# Fitting a nanobody to a helix and a strand edge

How do you grip a surface that mixes charges, aromatic rings and bare backbone? Our target, an iron-only hydrogenase system regulator from Bacteroidota, presents a charged helix beside a strand edge. Burying those polar groups strips away their water, so a binder has to offer replacement partners. Every structure and outcome here is computed, and none is measured.

The target: MSYNIIGILVRKPEAGSIKLQEVLTRYGNVIRNRLGIHRDEVAGGIIILDIYGDNNQKELFYKELDSIDGIEYKHINL

The starting nanobody: QVQLVESGGGLVQAGGSLRLSCAASESMLYLSAMGWFRQAPGPEREFVATIGVYSGRTYYRNSVKGRFTISRDNAKNTVYLQMNNMKPEDTAVYYCAASQTSRATDPELYDYWGQGTQVTVSS

Predicted starting complex, target first:
């Protein structure tokens, strides 16, 4: 069994936070666990997601993430 | 492992066009970006263009905006760089690269690299 983790840096929350929250809500079915981390140097914080489920739904989720201004994300496959 | 294979390099006259292709050996599900870098004589690979694997969003080095277009064909796991109105300063080895990090323009964020293809622009 592999584990899919997404790390999200919210660098410009004024540009990305509303859309990001909408996307996270819409794709709640592929998000097993969600952790928020506050760091002074990252204005909107860091969000860690434990991703699971259907590959087609994951691709749609990643497409939405990729469209959001003001964030960066990285795939981690464990 | 993802393997990247470039093609389409060669010699072109100034003002001419070339199209580079980069085929990936497998599904890009766990990658966030693909892009093109170039290296003229000297130590550094220079960012040229990147495209989001899922969204198709593009970013370009300022000096190539309006002349180069990056695109992708998801069905073939292939990324293209259309280079128009080429100039002698575009002469370089062009590398295809892929990253797990979104919006990556720094070569240090790229984990997979092609072999490179020579592009030479004669005046």
């Amino acid at each position: 069994m592999s584990y899919n983790i997404i790390g999200i840096l919210v660098r410009k929350p004024e540009a990305g936070s509303i859309k990001l929250q909408e996307v996270l809500t819409r794709y709640g079915n592929v998000i097993r666990n969600r952790l928020g981390i506050h760091r002074d140097e990252v204005a909107g914080g860091i969000i860690i997601l434990d991703i699971y489920g259907d590959n087609n739904q994951k691709e749609l989720f990643y497409k939405e993430l990729d469209s959001i201004d003001g964030i960066e994300y990285k795939h981690i496959n464990l | 492992q993802v393997q990247l294979v470039e093609s389409g390099g060669g010699l072109v006259q100034a003002g001419g066009s070339l199209r580079l292709s980069c085929a990936a050996s497998e599904s890009m599900l766990y990658l966030s970006a693909m892009g093109w870098f170039r290296q003229a004589p000297g130590p550094e690979r220079e960012f040229v263009a990147t495209i989001g694997v899922y969204s198709g969003r593009t970013y370009y080095r300022n000096s190539v905006k309006g002349r180069f277009t990056i695109s992708r064909d998801n069905a073939k796991n292939t990324v293209y760089l259309q280079m128009n109105n080429m100039k002698p300063e575009d002469t370089a080895v062009y590398y295809c690269a892929a990253s797990q990090t979104s919006r990556a323009t720094d070569p240090e964020l790229y984990d997979y690299w092609g072999q490179g293809t020579q592009v030479t622009v004669s005046s």

Numbering runs sequentially along each chain. Substitutions are always in the binder, and the residues they contact are the target's.

## Round 1: p.Leu29Gly/p.Gly56Asn/p.Thr101Asp

In CDR1, Leu29 rests on the target's Glu59 and Tyr62. Gly56 in CDR2 has no steady partner, and Thr101 in CDR3 grazes Tyr73 and Lys74. In silico, affinity falls far below the running best, with no reliable placement of the binder. Lost leucine packing may contribute, but we cannot single out a cause.

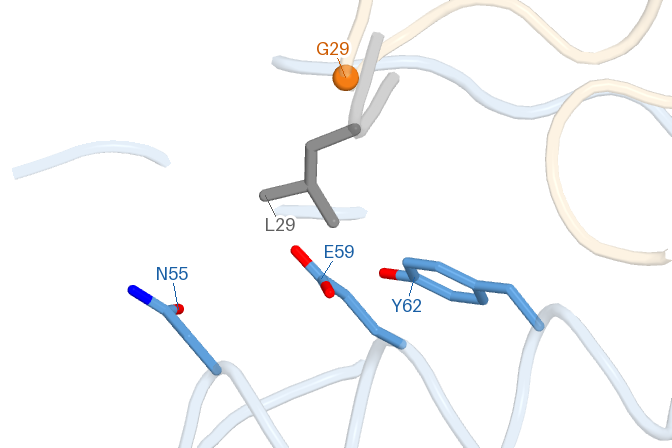
p.Leu29Gly near target Asn55, Glu59 and Tyr62, with the old side chain gray, the new orange and the target blue. Throughout, dashed lines are the polar contacts of just the one model drawn; the text goes by what most predictions agree on, which may be fewer bonds.

## Round 2: p.Asp106Asn

Asp106, in CDR3, makes no lasting target contact. So here's the deal: predicted binding is about the same. Asparagine finds no partner either, so the charge seems unimportant.

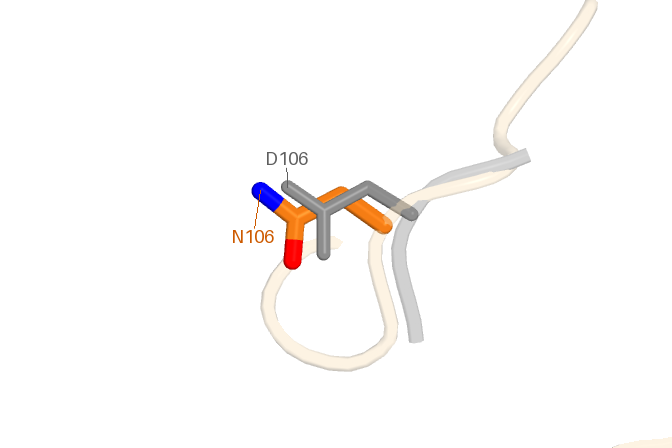
p.Asp106Asn, with no target residue close enough to draw.

## Round 3: p.Leu29Asn/p.Ser32Trp/p.Arg57Tyr

Leu29 lies against the helix and Ser32 against target Tyr73, while Arg57 hydrogen-bonds to the backbone of Ser67 and pairs with Asp69. With these substitutions, the modelled hold loosens drastically. No convincing complex forms; crowding, lost packing or lost charge could each be responsible.

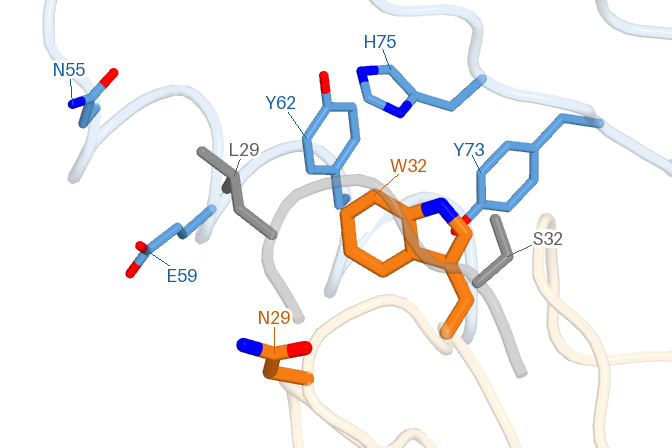
p.Ser32Trp and p.Leu29Asn near target Glu59, Tyr62, Tyr73 and His75.

## Round 4: p.Ser102Lys

Ser102, in CDR3, packs on target Tyr73 and hydrogen-bonds to its backbone, partly main chain to main chain. The model says lysine greatly weakens the interface. The binder has no dependable pose, perhaps because a long, charged side chain cannot fit where the backbones meet.

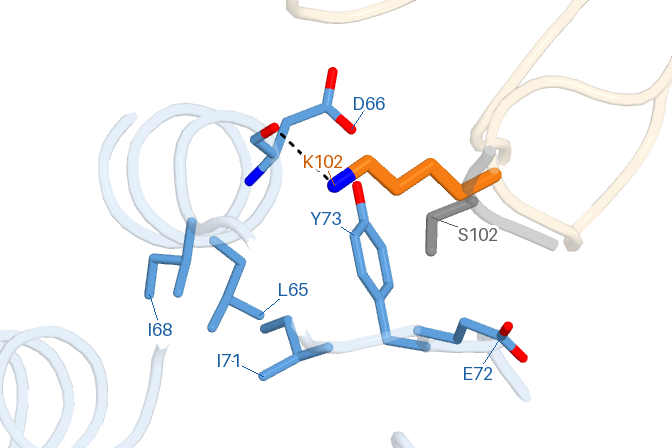
p.Ser102Lys near target Asp66, Ile71, Glu72 and Tyr73.

## Round 5: p.Tyr54Asn

Tyr54, in CDR2, leans on the target's Tyr62, Lys63 and His75. The binder bearing asparagine is predicted to engage less tightly than the running best. Its placement becomes uncertain, plausibly because a small amide cannot replace a ring's flat packing surface.

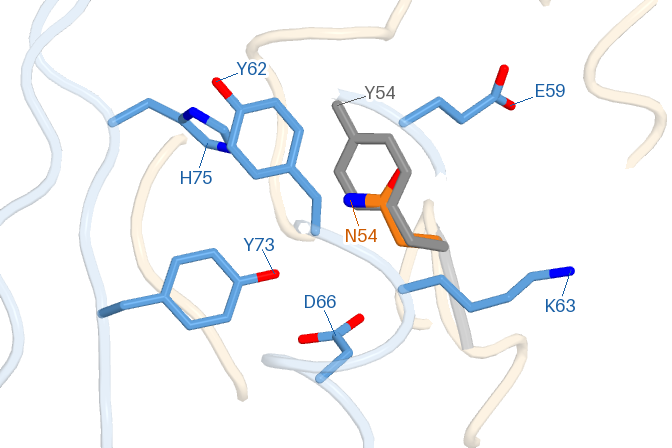
p.Tyr54Asn near target Tyr62, Lys63 and His75.

## Round 6: p.Tyr54Arg/p.Ser102Ile

Now we change both the ring against the helix and the serine against target Tyr73. In silico, affinity declines steeply, and no trustworthy pose emerges. Arginine may be repelled by target Lys63, or branched isoleucine may crowd the strand.

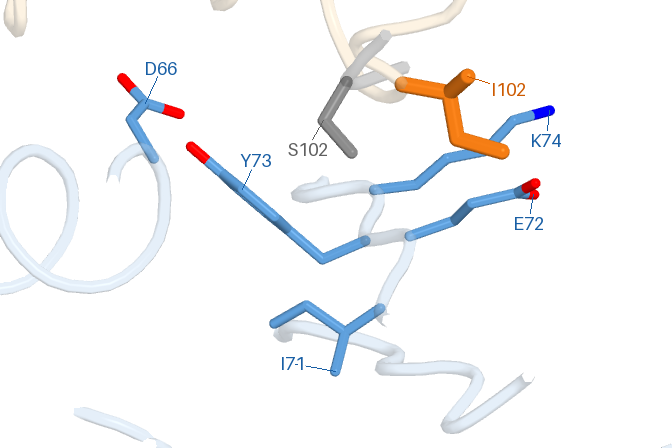
p.Ser102Ile near target Glu72, Tyr73 and Lys74.

## Round 7: p.Leu29Met

Leu29 covers the target's Glu59 and Tyr62. Here's the deal with methionine: it is expected to bind about equally well. It packs on Asn55 and Glu59, suggesting that another greasy chain can serve. We keep leucine.

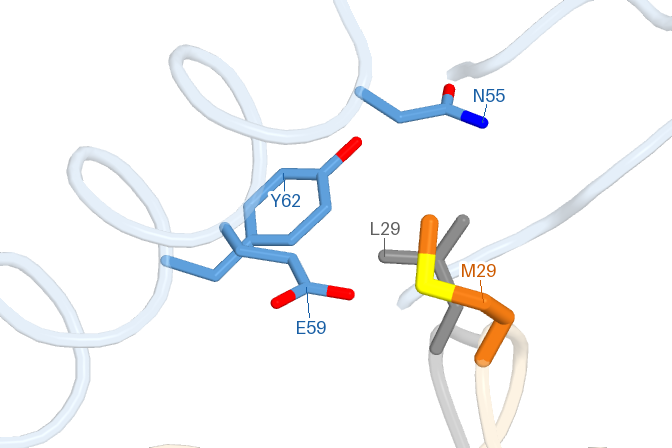
p.Leu29Met near target Asn55, Glu59 and Tyr62.

## Round 8: p.Tyr30Trp

Tyr30, in CDR1, touches target Asn4. With tryptophan, the computed hold is essentially unchanged. The larger ring settles on Asn77 instead, apparently an even trade.

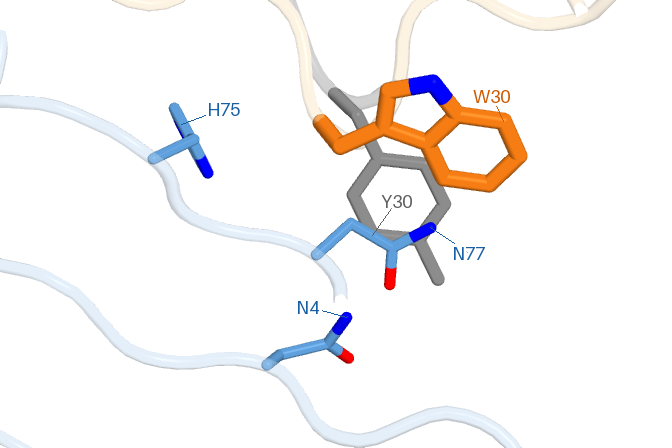
p.Tyr30Trp near target Asn4, His75 and Asn77.

## Round 9: p.Tyr54Trp/p.Ser102Asn

Again we replace the ring on target Tyr62, Lys63 and His75, along with the serine on Tyr73. The model says the interface holds up about as before. Trp54 packs on Glu59, Tyr62 and Lys63, and Asn102 preserves the bonds to Tyr73. A ring at one position and a compact polar residue at the other seem sufficient. The starting design remains the running best.

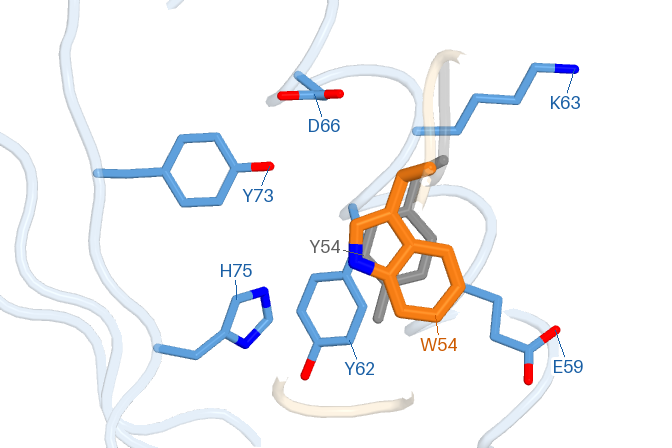
p.Tyr54Trp near target Glu59, Tyr62 and Lys63.

## Round 10: p.Leu31Ile/p.Tyr54His

Leu31 only brushes target His75, while Tyr54 packs on Tyr62, Lys63 and His75. The binder bearing this pair is predicted to engage more tightly, and becomes the running best.

Ile31 remains peripheral. His54 keeps the packing on Tyr62 and Lys63 and hydrogen-bonds to Glu59. Elsewhere, binder Leu29 reaches Asn55, Tyr30 bonds to Asn4, and Asp111 forms a salt bridge with Lys74, which Gln100 stops packing against. A ring that also bonds to the helix is an attractive explanation, though neither substitution is tested alone.

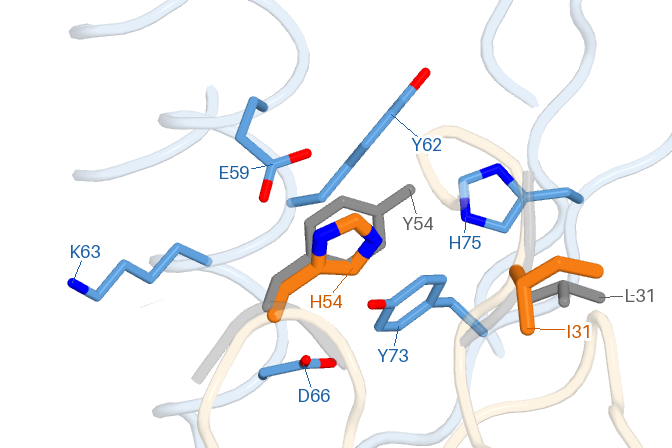
p.Tyr54His and p.Leu31Ile near target Glu59, Tyr62, Lys63 and His75.

## Round 11: p.Tyr30Ser

Tyr30 now hydrogen-bonds to the target's Asn4 and Lys58 and packs on Asn4, His75 and Asn77. In silico, the serine variant's affinity is on par with the running best. Serine touches His75 and bonds to Asn77, so the ring looks dispensable.

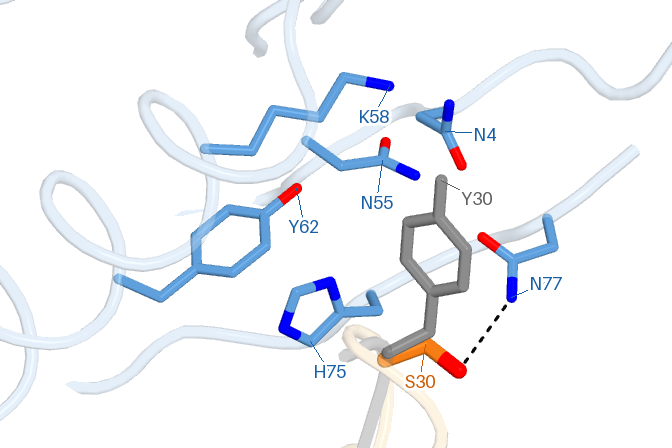
p.Tyr30Ser near target Asn4, Lys58, His75 and Asn77.

## Round 12: p.Tyr30Leu/p.His54Gln

Tyr30 bonds to target Asn4 and Lys58, and His54 to Glu59. So here's the deal: predicted binding is worse. Leu30 packs on His75 and Asn77, and Gln54 on Tyr62 and Lys63, but those hydrogen bonds vanish, as does one from binder Arg103 to the Asp66 backbone. Given the tolerance at position 30, losing histidine is the likelier cause.

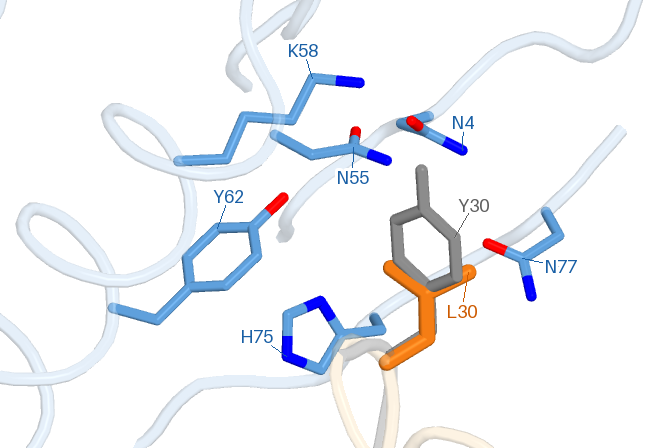
p.Tyr30Leu near target Asn4, Lys58, His75 and Asn77.

## Round 13: p.Ser32Ala

Ser32, in CDR1, sits against target Tyr73 and now hydrogen-bonds to His75. With alanine, the modelled hold tightens, and we carry it forward. The Tyr73 packing survives while the hydrogen bond goes. Perhaps that bond never repaid the cost of taking a hydroxyl out of water, and a methyl better suits the aromatic neighbour.

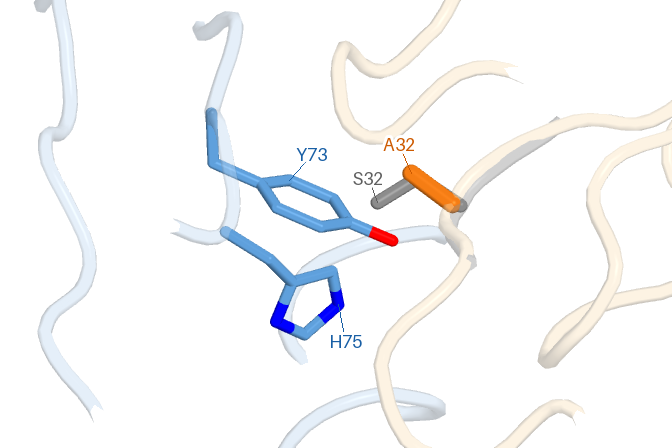
p.Ser32Ala near target Tyr73 and His75.

## Round 14: p.Tyr30Gly

Tyr30 bonds to the target's Asn4 and Lys58 and packs on Asn4, Tyr62 and Asn77. The model says glycine leaves the interface about as strong. A backbone hydrogen bond to Asn77 replaces all those contacts, again suggesting the side chain adds little. Tyrosine stays for now.

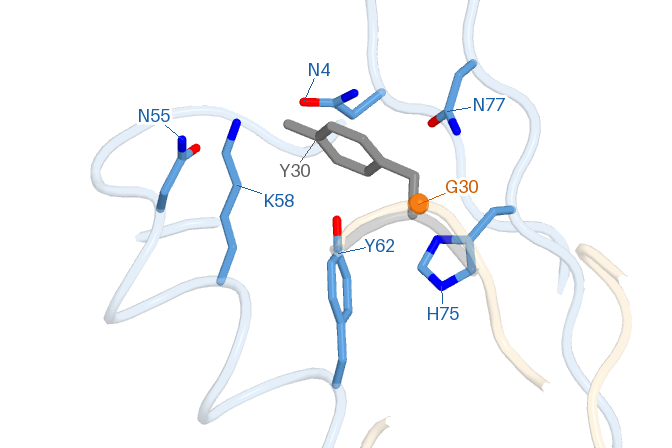
p.Tyr30Gly near target Asn4, Lys58, Tyr62 and Asn77.

## Round 15: p.Gln100Leu/p.Thr101Ser

In CDR3, Gln100 packs on target His75 and pairs with its backbone, while Thr101 skims Tyr73 and Lys74. This binder is expected to engage about as tightly as the running best, which we retain. Leu100 adds packing on Lys74, and Ser101 stays marginal. The backbone pairing persists and probably matters most.

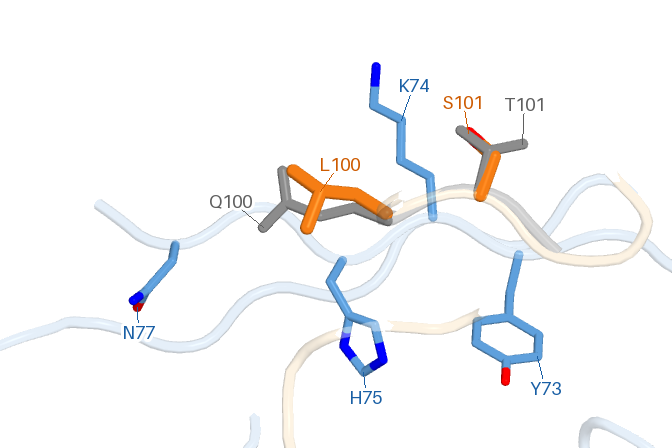
p.Gln100Leu and p.Thr101Ser near target Tyr73, Lys74 and His75.

## Round 16: p.His54Leu/p.Asp111Gln

In this running best, His54 packs on target Tyr62 and Lys63, and Asp111 in CDR3 only grazes Lys74. In silico, affinity drops sharply. Both replacements keep those contacts, although binder Leu29 loses Asn55 and Tyr30 loses its bond to Lys58. The contacts hardly explain so large a fall; the missing ring or the missing charge could matter.

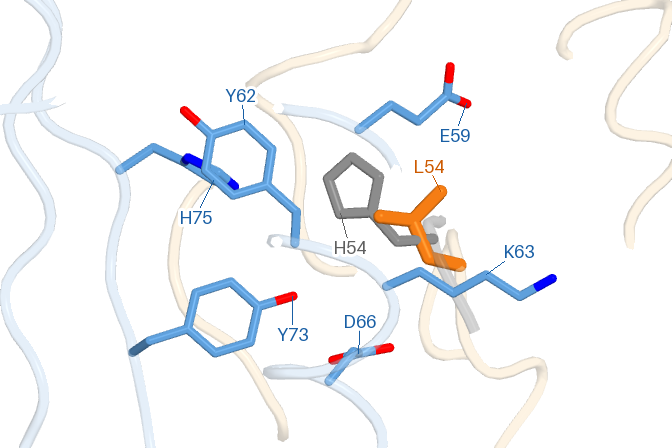
p.His54Leu near target Glu59, Tyr62 and Lys63.

## Round 17: p.Gly52His

Gly52, in CDR2, makes only glancing contact with target Asp66. Here's the deal with histidine: the model expects weaker binding. His52 packs on Asp66, and binder Asn74, in the framework, gains a bond to Glu59. Binder Arg57 bonds to the Asp66 backbone but loses its salt bridge with Asp69, which may outweigh the gains.

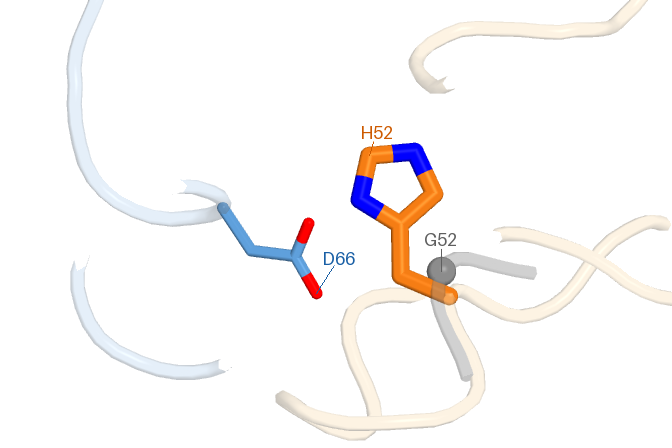
p.Gly52His beside target Asp66.

## Round 18: p.Tyr30Gly/p.Gly52His/p.Gln100Leu

Tyr30 bonds to target Asn4 and Lys58, Gly52 grazes Asp66, and Gln100 pairs with His75. With all three replaced, the predicted hold tightens, giving a new running best.

Gly30 bonds to Asn77 through its backbone, and Leu100 packs on Lys74 and His75, keeping the pairing. His52 packs on Asp66 and now also hydrogen-bonds to Tyr73. Target Asp66 gains a salt bridge from Arg103 and a bond from Arg57 to its backbone, while losing a bond from the Ser55 backbone. None of these substitutions brought a gain earlier, so they seem to cooperate, perhaps by letting the binder shift enough to seat His52.

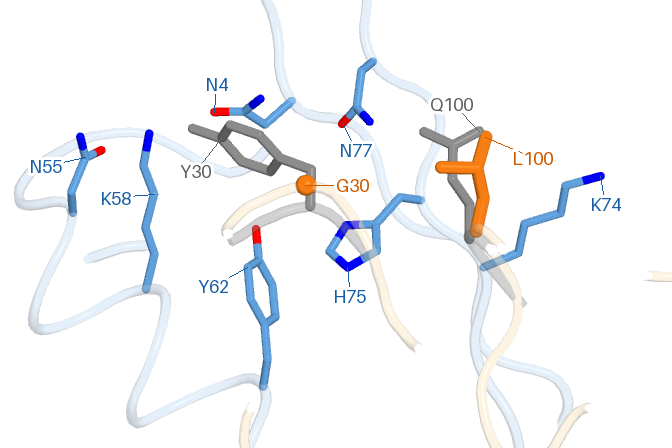
p.Tyr30Gly and p.Gln100Leu near target Asn4, Lys74, His75 and Asn77.

## What this target wants

The best design overall carries p.Tyr30Gly/p.Leu31Ile/p.Ser32Ala/p.Gly52His/p.Tyr54His/p.Gln100Leu. It has a confidently modelled interface and is predicted to bind far better than the start.

Its sequence: QVQLVESGGGLVQAGGSLRLSCAASESMLGIAAMGWFRQAPGPEREFVATIHVHSGRTYYRNSVKGRFTISRDNAKNTVYLQMNNMKPEDTAVYYCAASLTSRATDPELYDYWGQGTQVTVSS

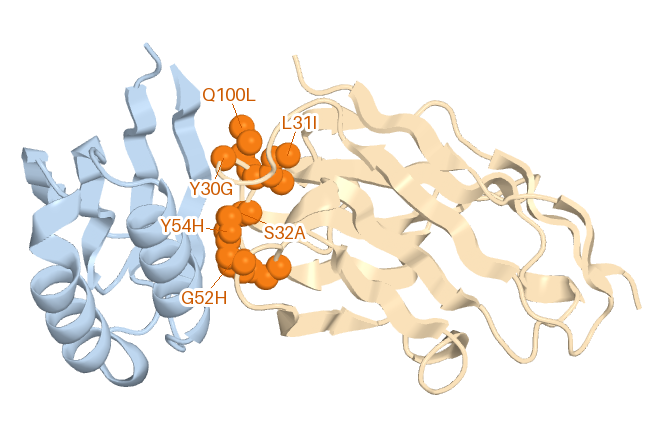
The whole final complex, with the target pale blue, the binder pale orange and side chains that differ from the start as orange spheres.

Along the strand, the predictions favor backbone pairing, from binder position 100 to target His75 and from 102 to Tyr73. Position 102 suits a compact polar residue, and 32 prefers alanine to serine.

On the helix, they favor a ring at binder position 54, with histidine best placed to cover Tyr62 and Lys63 while bonding to Glu59, and leucine or methionine at 29. Binder Ser55, Arg57 and Arg103 surround target Asp66 with polar partners, and Arg103 also bonds to the backbone of Ile68 and Ile71. Position 30 is permissive, and histidine at 52 is favored only in the company of Gly30 and Leu100.

They argue against lysine at 102, against giving up the ring at 54 and, more tentatively, against bulk at 32 or glycine and asparagine at 29.